# Antibody mutations at the surface of archaeal eL13

The target is large ribosomal subunit protein eL13 from a Candidatus Bathyarchaeota archaeon, possibly just one domain of it. The site spans helices and loops, mixing charged side chains with hydrophobic ones.

Target sequence: MSKAEAPKPIVSRRIGASFKTRIGRGFSIEELREVGLSVTEARKLGIYVDERRKSKHPENVEALKSWLKNTIKKA

The starting antibody Fv: VH: QVQLQETGGGLVQPGASMKLSCKASGFDLLDSIMYWVRQRPGQGLEWVAWIDLRTGDMDYNDKVKGRATITRDTSSNTAYLQMSSLTSEDTAVYYCARRLFSYSYWGQGTTVTVSS VL: DIVLTQTPLTLPVSPGQRATISCRASQSDSENPSLTFQWYQQKPGQPPKLLVYWEDILASGVPARFSGSGSGTDFTLTIHPVEPEDFATYFCQQLLQTPYTFGGGTKLEIK

The two are predicted to dock like this:
């Protein structure tokens, strides 16, 4: 088992007339900025980044905060 | 050690332009998000802009949008805030800042006074 | 724009007492009921110093007598016990959306 791996975000995808959530490839830049990270800093921490995403999901911001709180305390 | 130093403040006439510098040491500006924050005399803090200096992603406060530009010089690890069409409402101490989790780094500020 | 209203404007306290400073946002908005908040301390002639980020996490080197709490649109900074070096002005800031607005400030004064 490796070190605690960073979480993957949820994303919304259009399916017909509705939206469905799924696991995305990486956090959007806006999600990273709310927790105070540049793209460079996020990648150095092993956080998955998807520069093409423009959405911001509060669940993703909270997941980042939770993971980072644990990672920062170990430092 | 991480440091930020603003320069370029001074007295300017209304309608003029200014160019403020933010020199970083102890870290590479390209790796961080830079913030500009100002404080008018006897008043609170006002966010001016953020920029990710590597990607070029940025946003400005509407009060300065259209007349503010952030650029950088990689060789000197320095960023610049340029503003045009200055008014007395732009009179303030200007700070550049970097944030990384528990750490917040601010320069000492540079004062811009727009004479009336 | 999200307007942050801090109360009180001025807070006289004696060392050893509890100080409570409130910050209320004009909106928590839309799909995110909680705002990302932080608190700063500022002394005359100095830049702001980060005290609390992500609503309730203490910044590096900040003593445990400081604490942040709150959710939704209502957030609180508490200092207990107040020490002589804590007399300063305190600002909240929201990071949910630009412009990243600050509260108007609360001046903690010796009673």
């Amino acid at each position: 088992m490796s070190k605690a791996e960073a979480p993957k975000p949820i994303v919304s995808r259009r399916i017909g007339a509705s939206f469905k959530t799924r696991i995305g490839r990486g956090f959007s830049i806006e999600e990273l900025r709310e927790v105070g990270l540049s793209v460079t800093e996020a990648r150095k921490l092993g956080i998955y980044v998807d520069e093409r995403r423009k959405s911001k999901h509060p669940e993703n911001v909270e997941a980042l905060k939770s993971w980072l709180k644990n990672t920062i305390k170990k430092a | 050690q991480v440091q930020l130093q603003e320069t370029g403040g001074g007295l300017v006439q209304p309608g003029a332009s200014m160019k403020l510098s933010c020199k970083a040491s102890g870290f590479d500006l390209l790796d961080s998000i830079m913030y500009w924050v100002r404080q008018r005399p006897g008043q609170g803090l006002e966010w001016v802009a953020w920029i990710d200096l590597r990607t070029g992603d940025m946003d400005y406060n509407d009060k300065v949008k259209g007349r503010a530009t952030i650029t950088r010089d990689t060789s000197s690890n320095t960023a610049y805030l340029q503003m045009s069409s200055l008014t007395s409402e732009d009179t303030a101490v200007y700070y550049c800042a970097r944030r990384l989790f528990s750490y917040s780094y601010w320069g000492q500020g540079t004062t811009v006074t727009v004479s009336s | 724009d999200i307007v942050l209203t801090q109360t009180p404007l001025t807070l006289p306290v004696s060392p050893g007492q509890r100080a409570t400073i409130s910050c209320r946002a004009s909106q928590s908005d839309s799909e995110n009921p909680s705002l990302t908040f932080q608190w700063y301390q500022q002394k005359p002639g100095q830049p702001p110093k980060l005290l609390v980020y992500w609503e309730d996490i203490l910044a590096s080197g900040v003593p445990a007598r400081f604490s942040g709490s709150g959710s939704g649109t209502d957030f609180t900074l508490t200092i207990h016990p107040v020490e002589p070096e804590d007399f300063a002005t305190y600002f909240c800031q929201q990071l949910l959306q630009t412009p990243y607005t600050f509260g108007g400030g609360t001046k903690l004064e010796i009673k």

Numbering is sequential along each chain, rather than following an antibody scheme. All structures and outcomes here come from computer prediction, not from an assay. Each design is compared with the parent sequence, meaning the best one so far.

## CDR-H3 and the neighboring loops

Heavy-chain L100→T with light-chain T98→G is predicted to boost binding. In CDR-H3, leucine packs against target E41, whereas threonine only grazes E41 and G36. Light-chain position 98 has no steady contact either way. Elsewhere, heavy-chain I33 gains packing with target L37, heavy-chain T55 meets target I29, and heavy-chain D52 hydrogen-bonds to the target's V39 backbone. The smaller residues may let the loops settle differently. Both mutations enter the parent sequence.

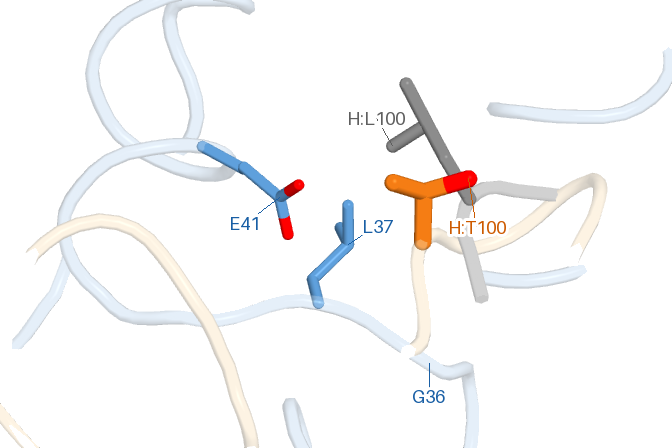
Heavy-chain L100→T near target G36, L37 and E41, with the old side chain gray, the new one orange and target residues blue. The close-ups each come from a single predicted structure, whose polar contacts are dashed; the text goes by what most predictions agree on, which may be fewer bonds.

With heavy-chain D31→N and light-chain P33→L, predicted affinity decreases sharply. In CDR-H1, D31 rests on target T40 and uses its backbone to bond to target S38, while P33 in CDR-L1 makes no steady contact. The variant cannot be placed reliably. Asparagine could make the same backbone bond, so the contacts offer little explanation.

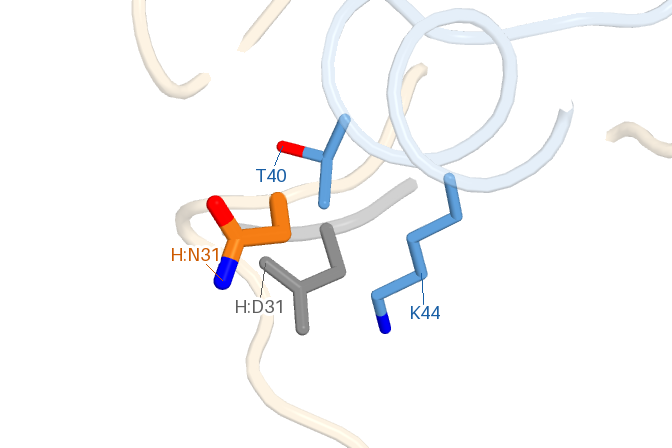
Heavy-chain D31→N, overlaid on the parent's pose, beside target T40 and K44.

Heavy-chain D57→K with light-chain L95→D is expected to reduce affinity greatly. In CDR-H2, D57 touches target I29 and forms a salt bridge with target K54. In CDR-L3, the L95 backbone bonds to target R33. No dependable pose emerges for the variant. Lysine would replace an attraction with repulsion, a plausible cost, though the light-chain mutation may also contribute.

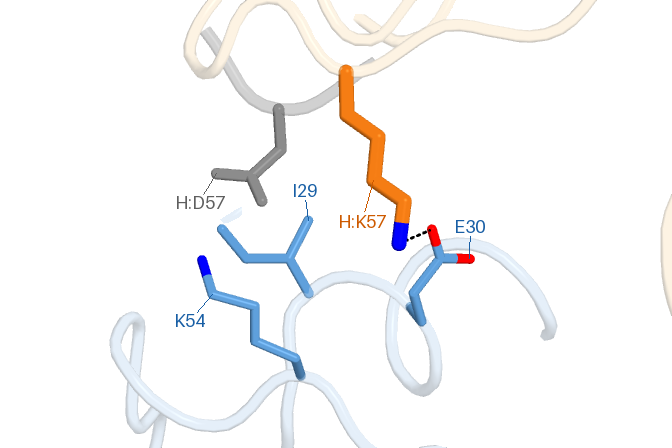
Heavy-chain D57→K with target I29, E30 and K54.

Combining heavy-chain T100→I and light-chain I57→Y is predicted to diminish binding. Isoleucine packs against target E41 more than threonine does, and the CDR-L2 tyrosine keeps target K69 while reaching K74. Light-chain Y100 gains a hydrogen bond to target R33, but heavy-chain F101 loses its backbone bond to target G36. The added bulk may shift CDR-H3, offsetting the new contacts.

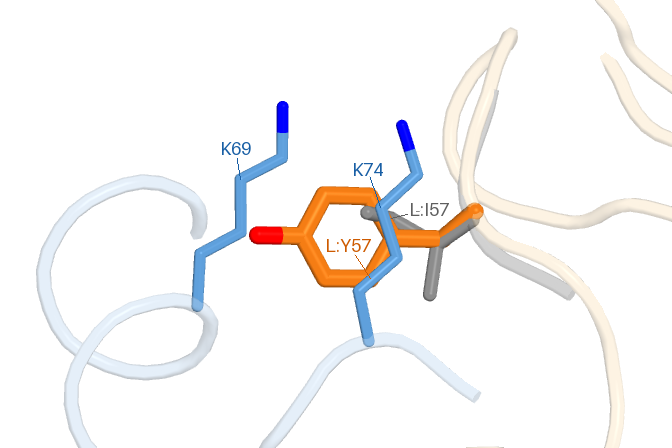
Light-chain I57→Y beside target K69 and K74.

For heavy-chain D52→M with light-chain S34→G, predicted affinity decreases steeply. In the parent sequence, D52 in CDR-H2 bonds to the target's V39 backbone, and S34 in CDR-L1 just brushes target E62. The variant's placement is uncertain. Methionine is a poor hydrogen-bonding partner and glycine may loosen its loop, so either could be responsible.

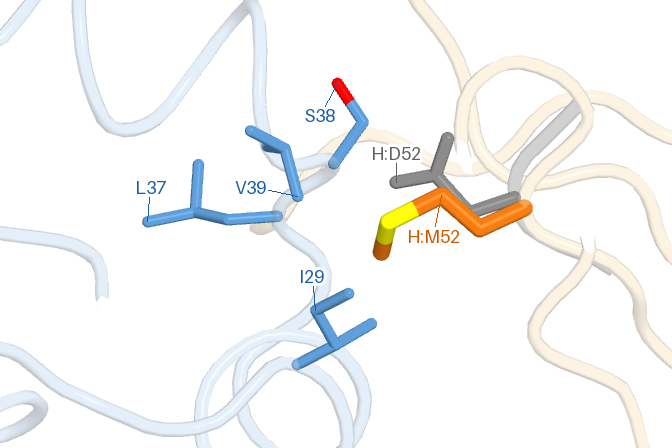
Heavy-chain D52→M, superimposed on the parent's pose, with target I29, L37, S38 and V39.

## The hydrophobic patch around target L37

Heavy-chain F101→G with light-chain I57→Y is predicted to diminish binding severely. F101 lies against target G36, L37, L45 and I72 and shares a backbone hydrogen bond with G36, while I57 contacts target K69. The model finds no convincing pose. The same tyrosine accompanies a milder loss above, which suggests that leaving this patch without a side chain is costly.

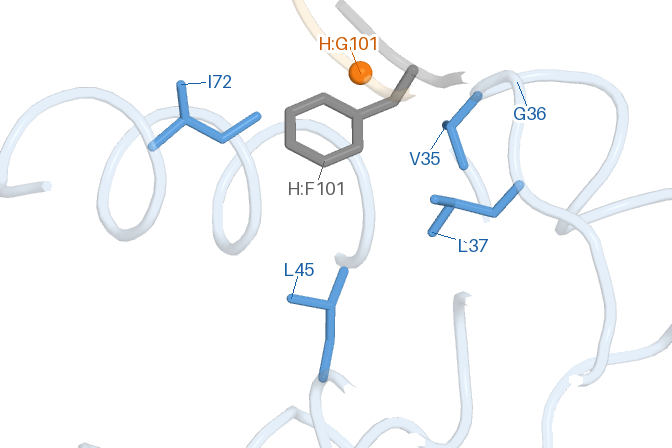
Heavy-chain F101→G facing target V35, G36, L37, L45 and I72.

The pair heavy-chain F101→L and light-chain L95→F is expected to reduce affinity. Leucine covers target L37, L68 and I72 but loses L45 and the G36 bond. The light-chain phenylalanine trades a backbone bond to target R33 for packing against R33 and E34. Heavy-chain D52 and D57 also lose their respective contacts with target V39 and I29, hinting at a wider shift.

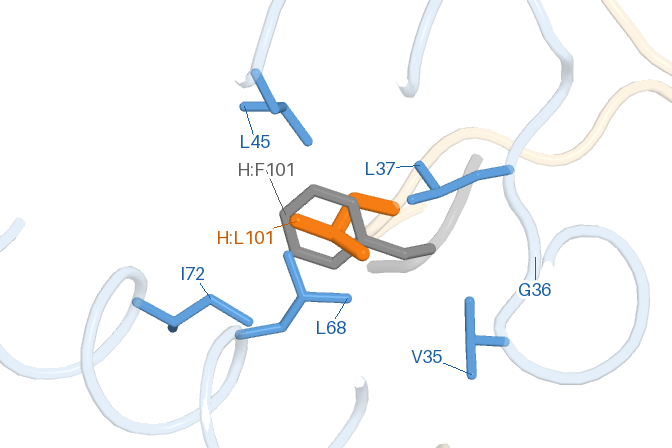
Heavy-chain F101→L among target V35, G36, L37, L45, L68 and I72.

Heavy-chain I33→H/F101→V leaves predicted affinity about the same. Histidine keeps the isoleucine's contacts with target R33, L37 and S38. Valine retains target L37 and I72 but gives up G36 and L45. The heavy-chain D57 salt bridge disappears, while light-chain Y100 gains a bond to target R33. An aromatic ring at heavy-chain 101 thus seems dispensable, at least in this combination.

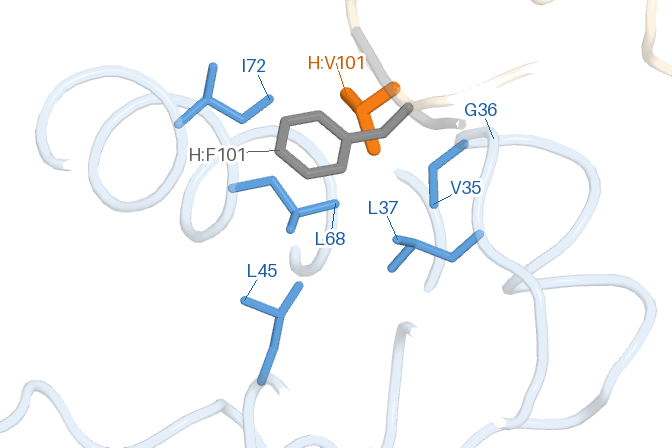
Heavy-chain F101→V with target V35, G36, L37, L45, L68 and I72.

## CDR-H1, CDR-H2 and target residues 38 to 40

With heavy-chain S32→D/D52→Y, predicted affinity increases. Serine hardly reaches target S38, but aspartate hydrogen-bonds to S38, T40 and the backbones of V39 and T40. This suits a carboxylate, which readily accepts bonds from hydroxyls and backbone amides at the start of a helix. Tyrosine gives up the old V39 bond, packs against target I29, V39 and E51, and hydrogen-bonds to E51.

Heavy-chain D31 meanwhile loses its hold on target S38 and T40, and heavy-chain Y35 gains packing with target R33. The new aspartate may take over the polar role as tyrosine adds surface, but neither is tested alone. Both are carried into the parent sequence.

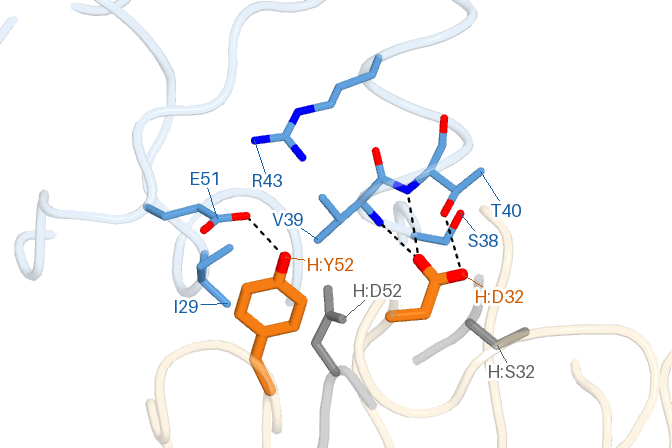
Heavy-chain S32→D/D52→Y with target I29, S38, V39, T40, R43 and E51.

## CDR-L1, CDR-L3 and their heavy-chain neighbors

Light-chain S34→T/L96→G has little effect on predicted binding. Threonine loses the serine's faint contact with target E62. Glycine preserves the backbone bond to target K56, which needs no side chain. Light-chain D29 gains a salt bridge to target K56 but also approaches the like-charged E34, and light-chain D56 loses its bridge to target K69. These shifts may roughly cancel.

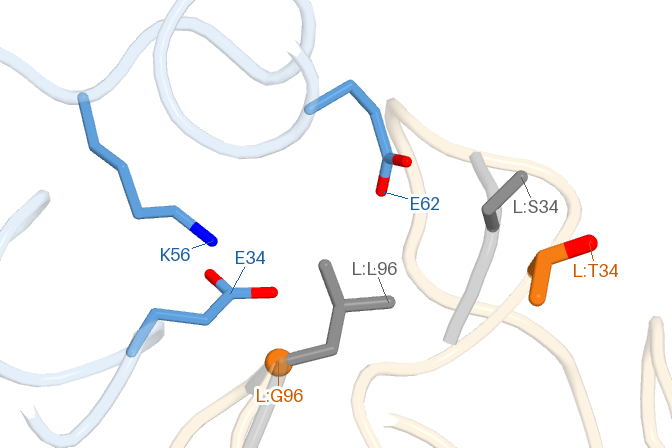
Light-chain S34→T/L96→G near target E34, K56 and E62.

Heavy-chain Y103→S with light-chain P33→L is expected to reduce affinity markedly. Neither position steadily touches the target, before or after. Yet target K65 loses both its hydrogen bond with light-chain T36 and its salt bridge with light-chain E55. The effect looks indirect, perhaps through altered loop shape.

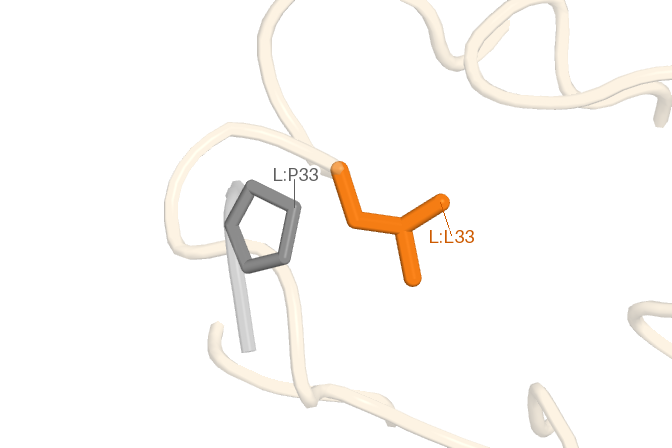
Light-chain P33→L, with the parent overlaid on the new pose and no target residue near enough to draw.

On the current parent sequence, heavy-chain D31→N with light-chain P33→L is again predicted to diminish binding greatly. Asparagine skims target V39 and T40 just as aspartate does, and light-chain 33 stays out of contact. Light-chain L35 now packs on target K65, but the same K65 bonds vanish, along with the bond from light-chain T36 to target E34. This recurring pattern suggests that the proline holds CDR-L1 in shape, although it is never mutated alone.

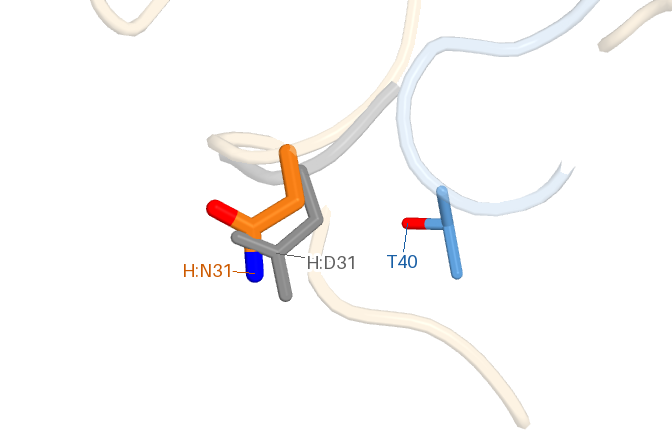
Heavy-chain D31→N next to target T40.

Predicted affinity is essentially unchanged by heavy-chain R54→K with light-chain L96→V. The CDR-H2 arginine scarcely meets target E51. Lysine forms a salt bridge there but also nears the positive target R43, which may offset the gain. Valine keeps the backbone bond to target K56.

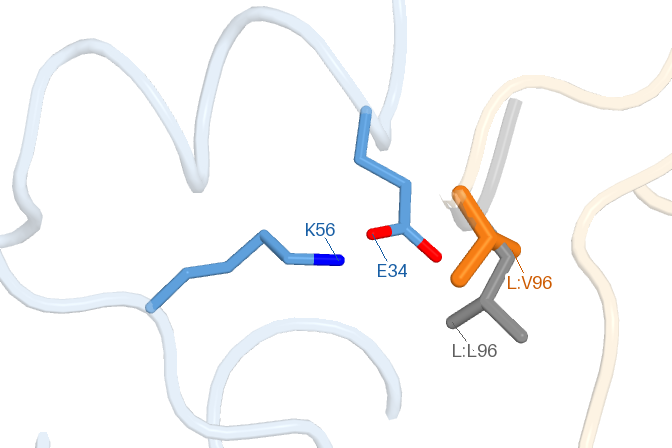
Light-chain L96→V beside target E34 and K56.

## Target residues 33 to 41 and the helix bearing K65

For heavy-chain D31→Y/R99→Y, predicted affinity decreases. Y31 turns a glancing contact into a backbone bond with target V39, while Y99 in CDR-H3 loses most of the arginine's packing against target G36. Heavy-chain D32 also loses its bonds to target V39 and T40. The new bond probably fails to replace that network.

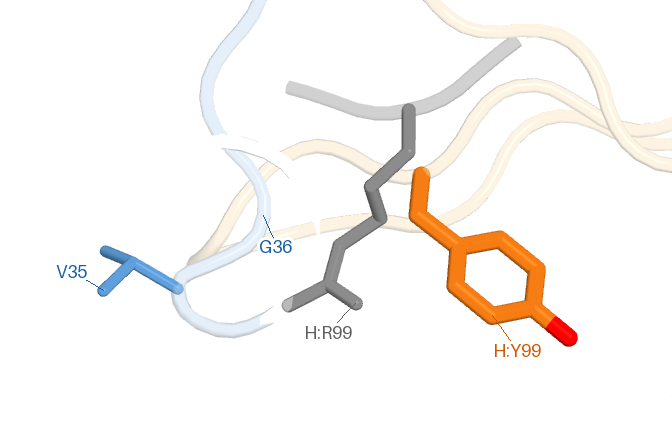
Heavy-chain R99→Y near target V35 and G36.

Heavy-chain F101→Y with light-chain L96→K is predicted to leave binding much as it is. Tyrosine reproduces the phenylalanine's packing against target L37, E41 and I72, and its backbone bonds to G36 and E41. Lysine keeps the bond to target K56 and adds contact with E34, without forming a salt bridge. Both positions appear to have room for these polar additions.

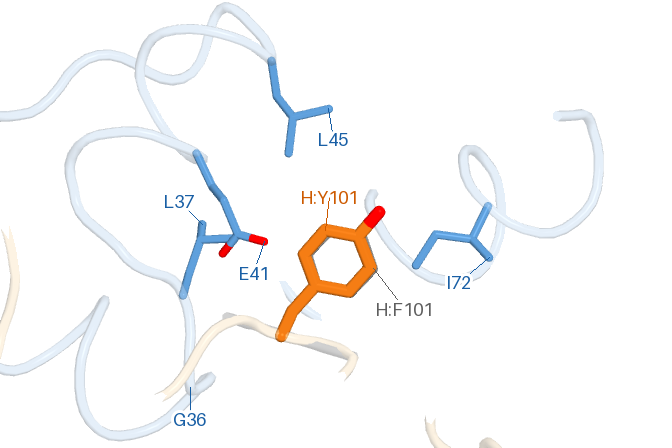
Heavy-chain F101→Y with target G36, L37, E41, L45 and I72.

Light-chain L35→N/L95→D is expected to reduce affinity substantially. L35 has only a slight contact with target K65, whereas L95 packs against target E34 and bonds to R33 through its backbone. The variant has no trustworthy pose. Aspartate beside E34 could cause repulsion, consistent with the other L95→D design, though both carry a second mutation.

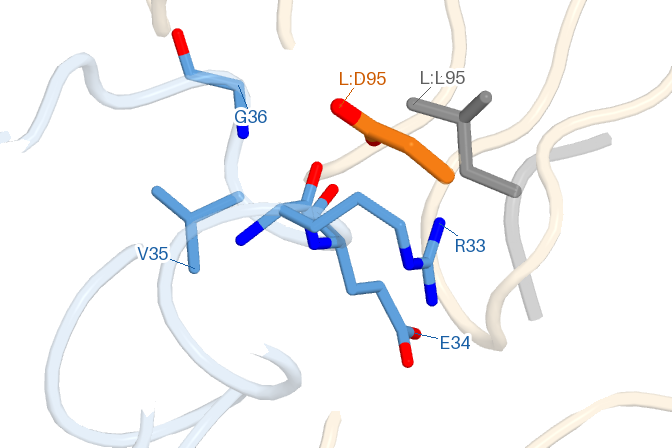
Light-chain L95→D, laid over the parent's pose, with target R33, E34, V35 and G36.

With heavy-chain T100→Y and light-chain W54→E, predicted affinity decreases dramatically. T100 sits against target E41. W54 in CDR-L2 spreads across target V35, K65, L68, K69 and I72 and bonds to the V35 backbone. The variant cannot be positioned with confidence. Despite the nearby lysines, glutamate is unlikely to replace that broad surface, and tyrosine may crowd CDR-H3.

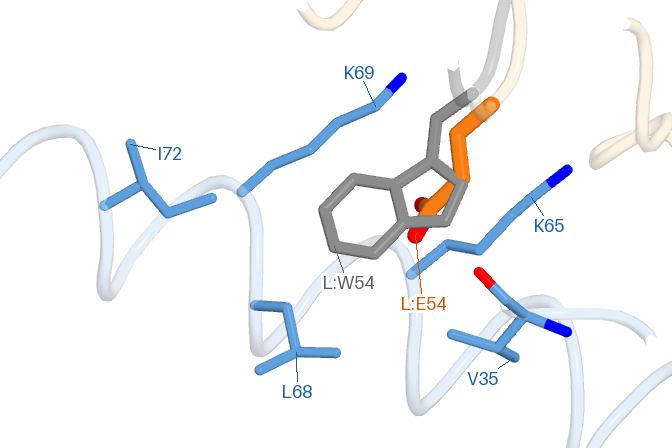
Light-chain W54→E, placed on the parent's pose, with target V35, K65, L68, K69 and I72.

## What the target wants from a binder

The best design carries heavy-chain S32→D/D52→Y/L100→T and light-chain T98→G. Its predicted affinity is far above that of the starting antibody, and its modelled interface is moderately confident.

Final sequences: VH: QVQLQETGGGLVQPGASMKLSCKASGFDLLDDIMYWVRQRPGQGLEWVAWIYLRTGDMDYNDKVKGRATITRDTSSNTAYLQMSSLTSEDTAVYYCARRTFSYSYWGQGTTVTVSS VL: DIVLTQTPLTLPVSPGQRATISCRASQSDSENPSLTFQWYQQKPGQPPKLLVYWEDILASGVPARFSGSGSGTDFTLTIHPVEPEDFATYFCQQLLQGPYTFGGGTKLEIK

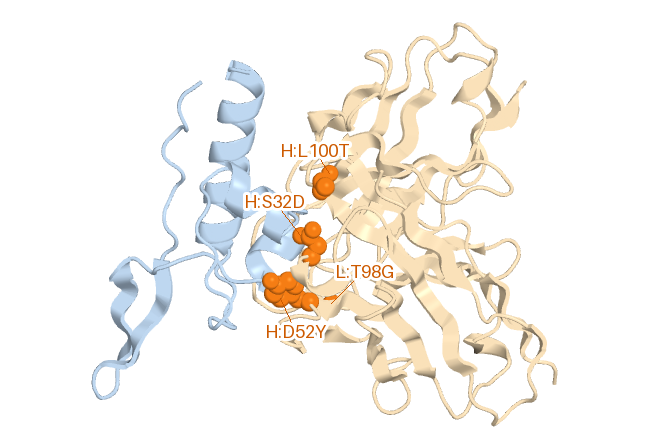
The final complex, with the target pale blue, the binder pale orange and side chains that differ from the start shown as orange spheres.

On the heavy chain, the predictions favor aspartate at 32 to bond with target residues 38 to 40, together with tyrosine at 52 across target I29, V39 and E51. They favor a small threonine at 100 and nonpolar surface at 101 against target L37 and I72, where phenylalanine, tyrosine and valine all appear in designs of similar predicted affinity. An acid at 57 complements target K54.

On the light chain, they favor tryptophan at 54 over the patch around target V35 and L68, with T36, E55 and D56 supplying polar partners for target E34, K65 and K69. Leucine suits position 95, while 96 tolerates varied side chains, apparently because it bonds through its backbone.

Since mutations come in pairs, individual blame remains an inference. Still, the predictions argue against glycine at heavy-chain 101, lysine at heavy-chain 57, methionine at heavy-chain 52, bulk at heavy-chain 100 and acids at light-chain 54 or 95. They also favor keeping light-chain P33, which seems to support the interface without touching the target.